Side-chain replacements in a minibinder directed at a NUDIX hydrolase

A protein surface that mixes aromatic rings, charged groups and exposed backbone poses a difficult chemical problem, since a binder must cover the nonpolar parts while compensating the polar ones for the water it displaces. The site examined here, on a NUDIX hydrolase from Actinomycetes, was such a surface, formed mainly of strands and loops. All structures and binding effects were computed rather than measured.

Target sequence: MSTQADGLEPWKIYGDRVVYDNPWVQLALVDVEPPGVARFEHHVVRLKRVAIAAVLDADDRVLMLWRYRFVPQSWGWELPGGIVDPGEDGLGAALREVEEETGWRPDHLDHVVTFQPMVGMVDSPHEVFVGQGATLVGAPEDGEEAGHVAWVPMSEILMLMAEGKLMGSGTLVALLHVLASRKQ

Starting sequence of the 69-residue helical minibinder: SSEDDEFIINVQIRQIVHAIYRGDEAEEQQTIKQLAKSQGWTEDEVTAMAEQYMRELPPDERAALERHR

Predicted complex (target, then binder):
């Protein structure tokens, strides 16, 4: 039953057409009808699910990577993380990515939040995990995900943020969650 | 930038020093290797930088590190 609930109804979706598609990214035009608005095609970017981990140690440092990103053409500090593989859950991906990217194995990780980085046009659920303690079990994996690995004092995080050195949404959300959660 | 390099070097030198005080030889050696490789320095040069940093620590910071031994 259709209602005129003053724009409180979900948009109607009639289908889509894929404009670009490969194993990593899909761009589509979705045929949508907001309540009381003529149908139109709205862009959507469909990406992979991502897991990100903030691993803390006993000295209140967080495990991070100093990494170059070609899109902003800038260096920045990032939390380890990556794409959740088929057949893997977010926790498994977080544990695997931390060890692969840094050489450290977390003792434990707990999910704290899932978010969408650009909810109006990008579908890429980001799962955020936080844990205490890790053991060095290897060297960082070489490759495009490689970076300088460091235990960064949590006391430096707000300064790094103010200086624009924390560019990733997963990094920002996770670290702000850690900082907010410890306030009494 | 040169300011970014300085920050990273300082963070990693502090990490080496923390590992030394805690007796964590694995973390110490891996961090020395990583910094040396990234900056094009020898491991001996990085070790010397960490030793200089330890000599220049303010007394309150040195005391804090010794408590975590």
């Amino acid at each position: 039953m259709s209602t005129q609930a003053d724009g409180l109804e979900p948009w109607k979706i009639y289908g889509d057409r894929v404009v670009y598609d490969n194993p990593w990214v899909q761009l589509a035009l979705v045929d949508v009808e907001p309540p009381g608005v003529a149908r139109f095609e709205h862009h959507v970017v469909r990406l992979k699910r991502v897991a990100i981990a903030a691993v803390l140690d006993a000295d209140d440092r967080v495990l991070m990577l100093w990494r170059y990103r070609f899109v902003p053409q800038s260096w920045g500090w990032e939390l380890p993380g990556g794409i959740v593989d088929p057949g893997e859950d977010g926790l498994g991906a977080a544990l695997r990515e931390v060890e692969e990217e840094t050489g450290w194995r977390p003792d434990h990780l707990d999910h704290v939040v899932t978010f969408q980085p650009m909810v109006g046009m990008v579908d890429s659920p980001h799962e955020v995990f936080v844990g205490q303690g890790a053991t060095l079990v290897g060297a960082p994996e070489d490759g495009e995900e490689a970076g300088h690995v460091a235990w960064v004092p949590m006391s430096e995080i707000l300064m790094l943020m103010a200086e624009g050195k924390l560019m990733g949404s997963g990094t920002l959300v996770a670290l702000l969650h850690v900082l907010a959660s410890r306030k009494q | 930038s040169s300011e970014d390099d300085e920050f990273i070097i300082n963070v990693q030198i502090r990490q080496i020093v923390h590992a030394i005080y805690r007796g964590d030889e694995a973390e110490e050696q891996q961090t020395i290797k990583q910094l040396a490789k990234s900056q094009g320095w020898t491991e001996d040069e990085v070790t010397a930088m960490a030793e200089q940093y330890m000599r220049e620590l303010p007394p309150d910071e040195r005391a804090a590190l010794e408590r975590h031994r």

Each variant was made from the best design so far, the incumbent, and compared with it. Replacements always refer to the binder and were carried forward only where stated.

Applied to the starting design, R22Y/H68Y was predicted to be strongly detrimental to binding. Binder Arg22, in helix 1, had formed a salt bridge with target Asp59, a loop residue that binder His68 in helix 4 only grazed. The variant could not be placed reliably on the target. Loss of the charge pair was a plausible cause, although the two replacements were not separated.

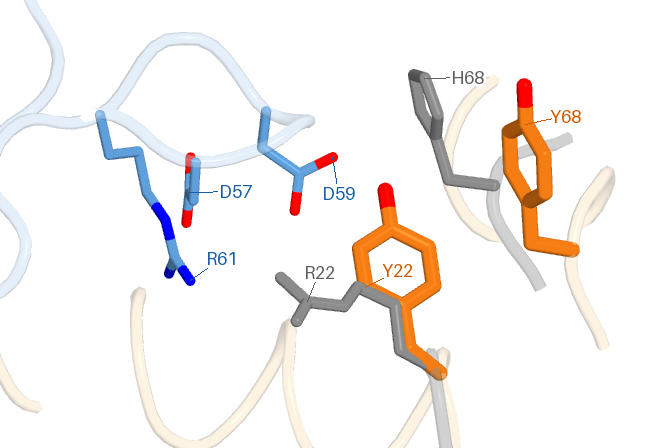
R22Y/H68Y laid onto the earlier pose near target Asp57, Asp59 and Arg61, with old side chains gray, new ones orange and target residues blue. The close-ups each come from a single predicted structure, whose polar contacts are dashed; the text counts only contacts that most of the models share.

The modelled effect of D4I/Q34W was a large loss in affinity. Binder Asp4, in helix 1, had rested against target Trp66, while Gln34 in helix 2 had lain against target His148 and Val149 and hydrogen-bonded to the Val149 backbone. No dependable binding geometry emerged to show which replacement mattered.

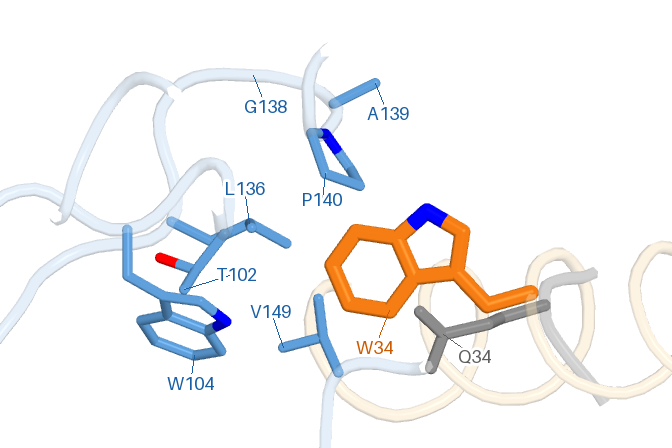
Q34W with target residues including Trp104, Leu136, Pro140 and Val149.

With I8N/Q34L, binding was expected to fall sharply. Binder Ile8, in helix 1, had contacted target Trp66 and Trp77. The new complex was too uncertain to interpret, but asparagine offers those rings less nonpolar surface, and a leucine side chain cannot reproduce the hydrogen bond of binder Gln34.

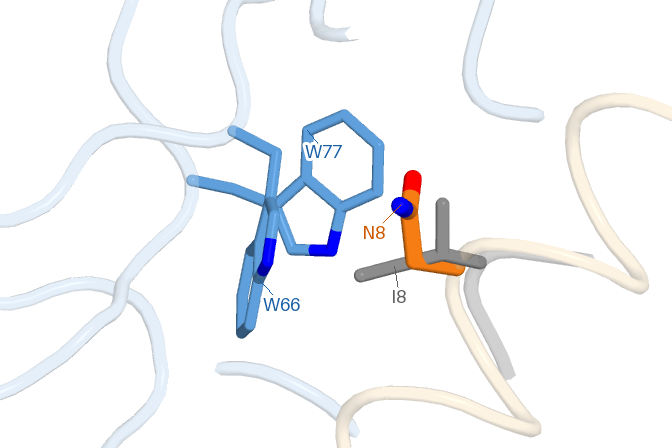
I8N beside target Trp66 and Trp77.

Calculations on Q34Y alone suggested much poorer binding. Again no reliable pose was found. One replacement at this position was therefore enough to unsettle the model, possibly because a rigid phenol could not reach the target Val149 backbone as the flexible amide had.

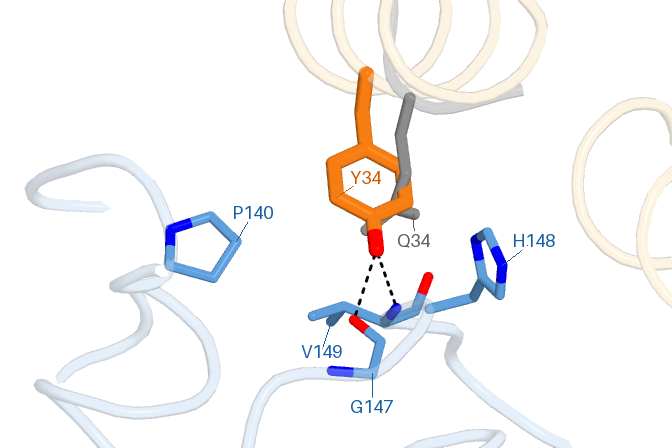
Q34Y with target Pro140, Gly147, His148 and Val149.

F7H, in helix 1, strongly favored predicted binding. Binder Phe7 had packed against target Trp77 and Leu160. Histidine instead contacted target Trp66, Trp77 and Lys165 and hydrogen-bonded to Trp77. The smaller, polar ring probably suited this patch because it combined aromatic packing with a directional bond. This variant became the incumbent.

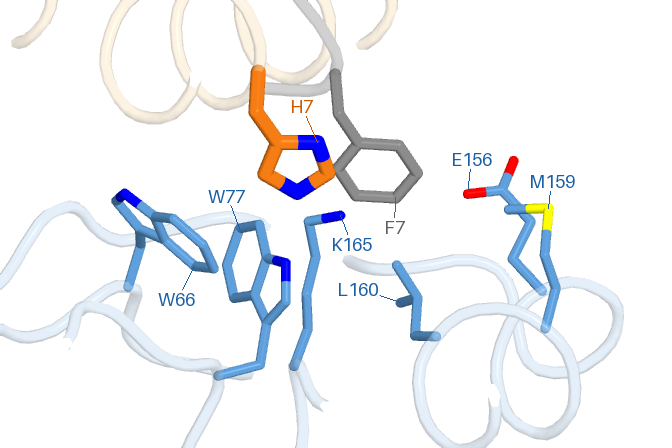
F7H with target residues including Trp66, Trp77, Leu160 and Lys165.

In that background, D4T/H18R was predicted to be highly detrimental. Threonine preserved the contacts of binder Asp4 with target Trp66 and Trp75. Binder His18, in helix 1, had hydrogen-bonded to target Asp59 while touching Arg61. Arginine made a salt bridge with the former but brought a positive charge close to the latter, and this repulsion may have outweighed the new attraction.

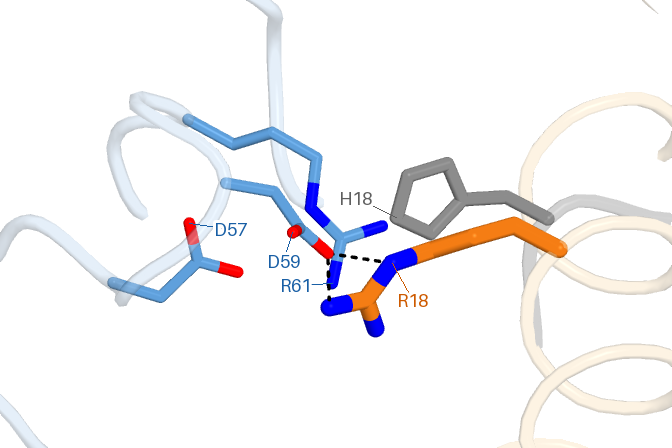
H18R near target Asp57, Asp59 and Arg61.

For Q12L/Q15D, both in helix 1, the model indicated a gain in affinity. Binder Leu12 settled against target His148, which glutamine had scarcely reached. Binder Asp15 kept the packing against target Ala150 and Trp151 and the hydrogen bond to the Trp151 backbone, and added a salt bridge with target Arg61. Elsewhere, binder Arg14 gained contact with target Pro153, and binder Gln30 lost a hydrogen bond to target Trp104. Either replacement could have supplied the benefit, and both were carried forward.

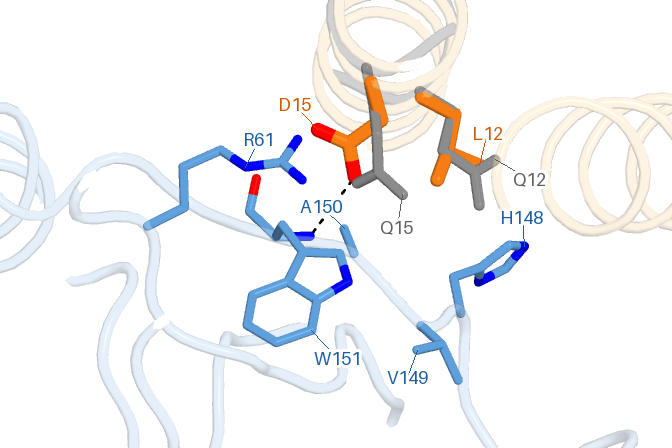
Q12L/Q15D with target Arg61 and His148 through Trp151.

When D15Y/Q30L was applied, computed binding dropped steeply. Tyrosine removed the charge that had paired with target Arg61. Leucine removed the amide of binder Gln30, in helix 2, which had lain on target Leu136 and hydrogen-bonded to the Gly138 backbone. Without a trustworthy pose, these losses remained only possible explanations.

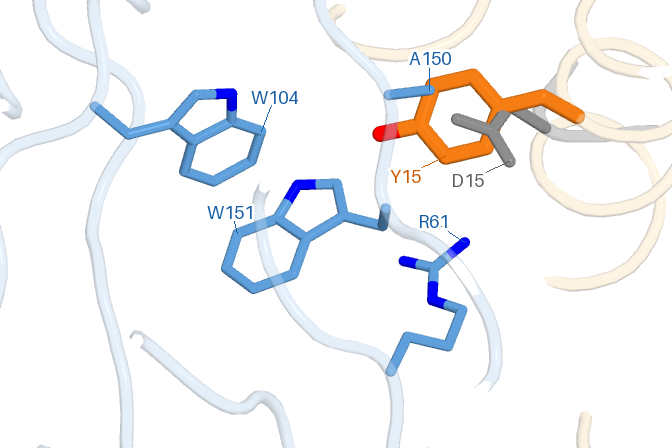
D15Y with target Arg61, Trp104, Ala150 and Trp151.

Modelling Q34Y again, on the current incumbent, suggested much poorer binding. Tyrosine hydrogen-bonded to target His148 and the Gly147 backbone, but gave up both the packing and the backbone bond at Val149. The location of a hydrogen bond thus appeared to matter more than the mere availability of partners.

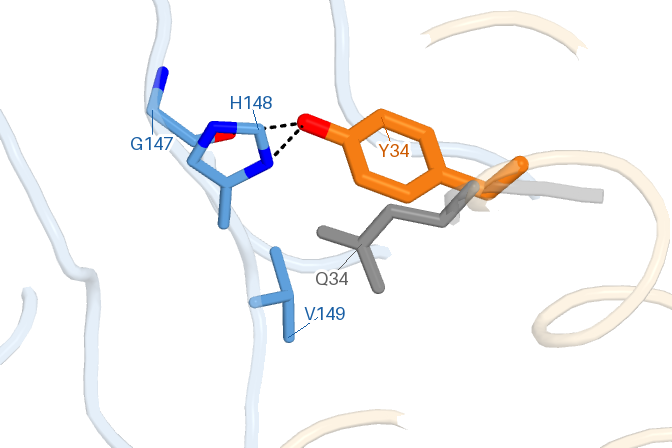
Q34Y beside target Gly147, His148 and Val149.

D15N/Q30Y favored binding in the model. Binder Asn15 lost the salt bridge with target Arg61 and the contact with Ala150, but still held the Trp151 backbone, and binder Arg14 no longer touched target Pro153. Binder Tyr30 spread across target Leu136, Pro140 and Val149, hydrogen-bonding to the backbone of Thr102 instead of Gly138. Broader nonpolar coverage may have offset the lost charge pair, although neither replacement was tested alone. Both entered the incumbent.

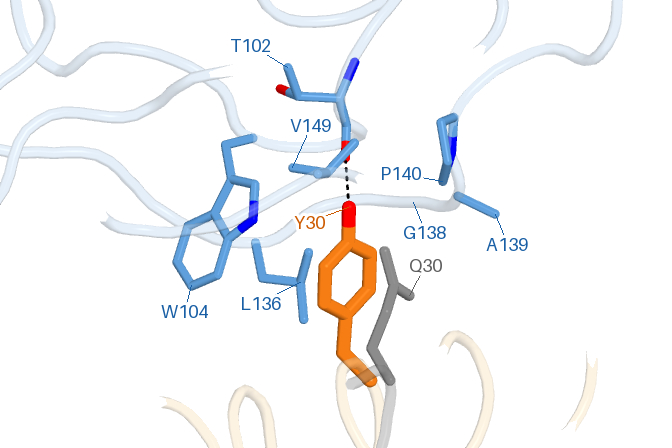
Q30Y with target residues including Thr102, Leu136, Gly138, Pro140 and Val149.

N15H was predicted to be very detrimental to binding. Histidine retained the packing and backbone hydrogen bond at target Trp151 and also touched Ala150, so the contacts did not explain the result.

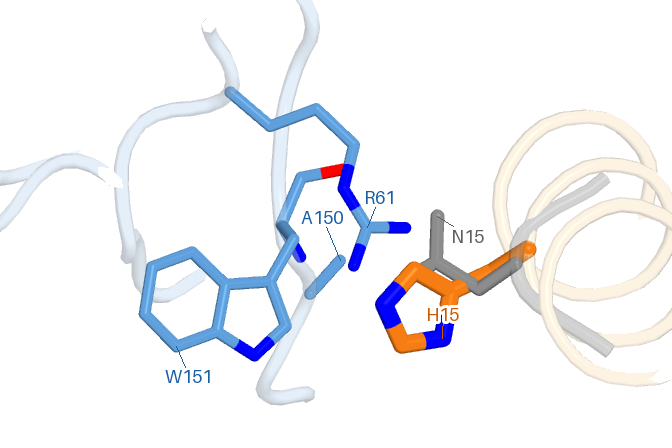
N15H beside target Arg61, Ala150 and Trp151.

The computed result for A26M/Q34Y was a loss in affinity. In helix 2, binder Met26 made fuller contact with target Leu136 than alanine had. Binder Tyr34 again bonded to target His148 instead of the Val149 backbone, while binder Tyr30 lost its hold on target Thr102 and Val149. The new ring may have disturbed its neighbor one helical turn away.

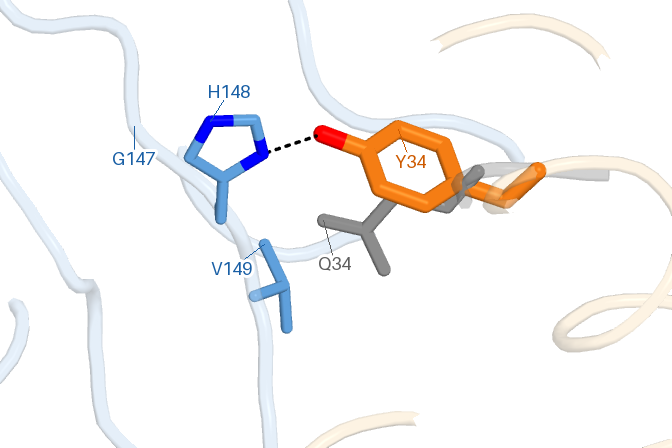
Q34Y with target Gly147, His148 and Val149.

On introducing I8E/A26L, binding was expected to go down. Binder Ile8 had contacted target Trp66, Trp77 and His148, whereas glutamate gained a hydrogen bond to His148 but left Trp77. Binder Leu26, like alanine, hardly reached target Leu136. Placing a carboxylate against an aromatic patch seemed the likelier cost.

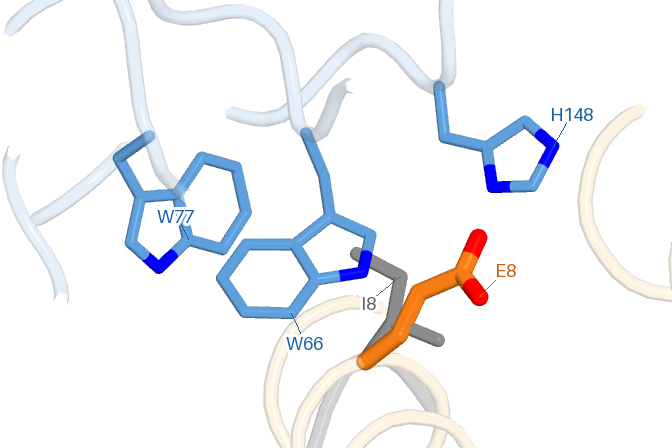
I8E with target Trp66, Trp77 and His148.

Calculations on H7A suggested poorer binding. Alanine made no persistent contact with the target, forfeiting the packing against Trp66, Trp77 and Lys165 and the hydrogen bond to Trp77. This implied that histidine contributed interactions of its own, beyond being smaller than phenylalanine.

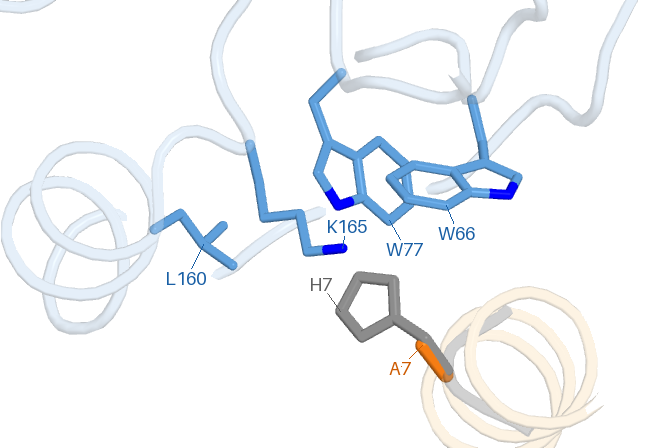
H7A with target Trp66, Trp77, Leu160 and Lys165.

H7F/I8Y strongly disfavored predicted binding. Binder Phe7 reached target Met159, Leu160 and Glu163, but no longer packed against Trp77, to which it bonded through its own backbone. Binder Tyr8 kept the partners of isoleucine, and binder Asp4 gained a salt bridge with target Lys165. The result agreed with the earlier preference for histidine, although the bulk of tyrosine may also have contributed.

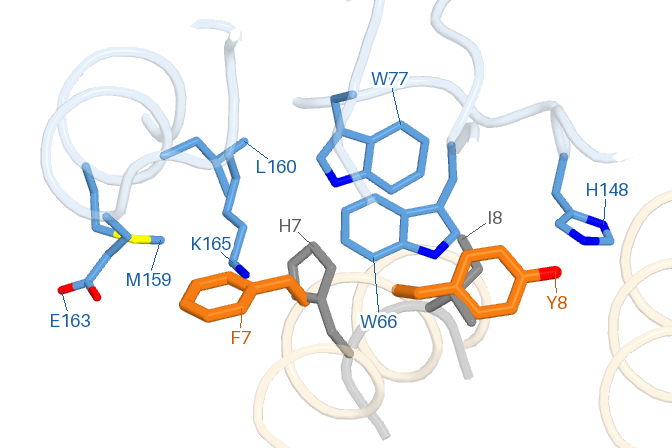
H7F/I8Y with target residues including Trp66, Trp77, His148, Leu160 and Lys165.

Applied to the incumbent, H18W/Y30Q was predicted to be detrimental. Binder Trp18 preserved the contacts of histidine with target Asp59 and Arg61. Binder Gln30 returned to the target Gly138 backbone, abandoning Thr102, Pro140 and Val149. This was consistent with a useful role for tyrosine, without excluding a cost from tryptophan.

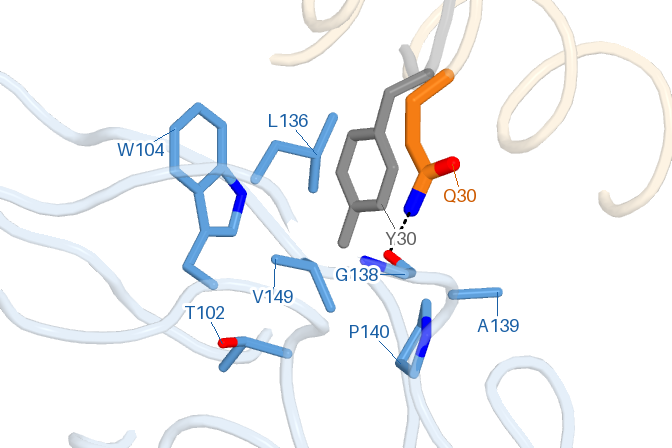
Y30Q with target residues including Thr102, Leu136, Gly138, Pro140 and Val149.

For L12F/E27S, the model pointed to a loss in affinity. Binder Phe12 touched target His148 and Ala150, as leucine had. In helix 2, Ser27 stayed against target Trp104 but lacked the salt bridge that glutamate had made with target Arg61, a plausible source of the decline. Packing also shifted elsewhere: binder Asn15 and Tyr30 gained contacts, while binder Asp4 left target Trp75 and binder Gln34 left target His148.

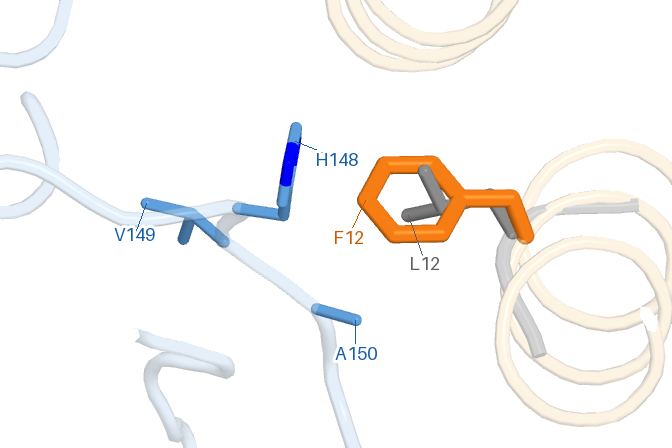
L12F beside target His148, Val149 and Ala150.

The best design overall carried F7H/Q12L/Q15N/Q30Y. Its interface was modelled with confidence, and it was predicted to bind far better than the starting design.

Final sequence: SSEDDEHIINVLIRNIVHAIYRGDEAEEQYTIKQLAKSQGWTEDEVTAMAEQYMRELPPDERAALERHR

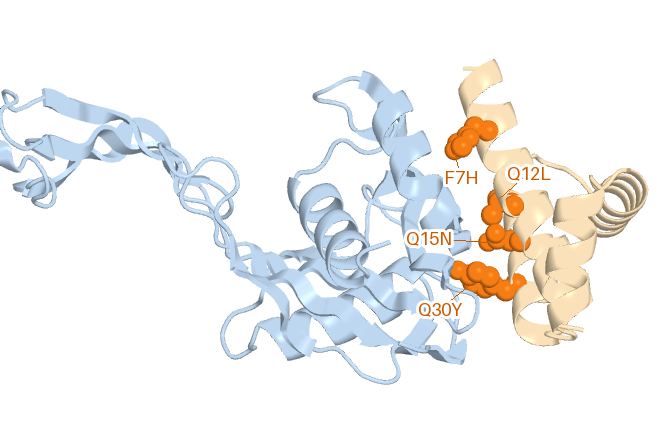
The final complex, with the target pale blue, the binder pale orange and the side chains that differ from the start as orange spheres.

Along binder helix 1, the predictions favored histidine at position 7 and nonpolar isoleucine at 8 against target Trp66 and Trp77. They also favored leucine at 12 against target His148 together with a compact polar residue at 15 on the target Trp151 backbone. Along helix 2, they favored Tyr30 over target Leu136, Pro140 and Val149, and Gln34 on the target Val149 backbone. Binder Arg14, Arg22 and Glu27 complemented target Glu156, Asp59 and Arg61, respectively, and binder His18 hydrogen-bonded to target Asp59.

The clearest choices to avoid, judged from predictions for single replacements, were phenylalanine or alanine at binder position 7, histidine at 15 and tyrosine at 34. Paired replacements argued less directly against polar residues at 8, a positive charge at 18, and removal of the charges at 22 and 27. Larger side chains and additional contacts did not in themselves improve predicted binding.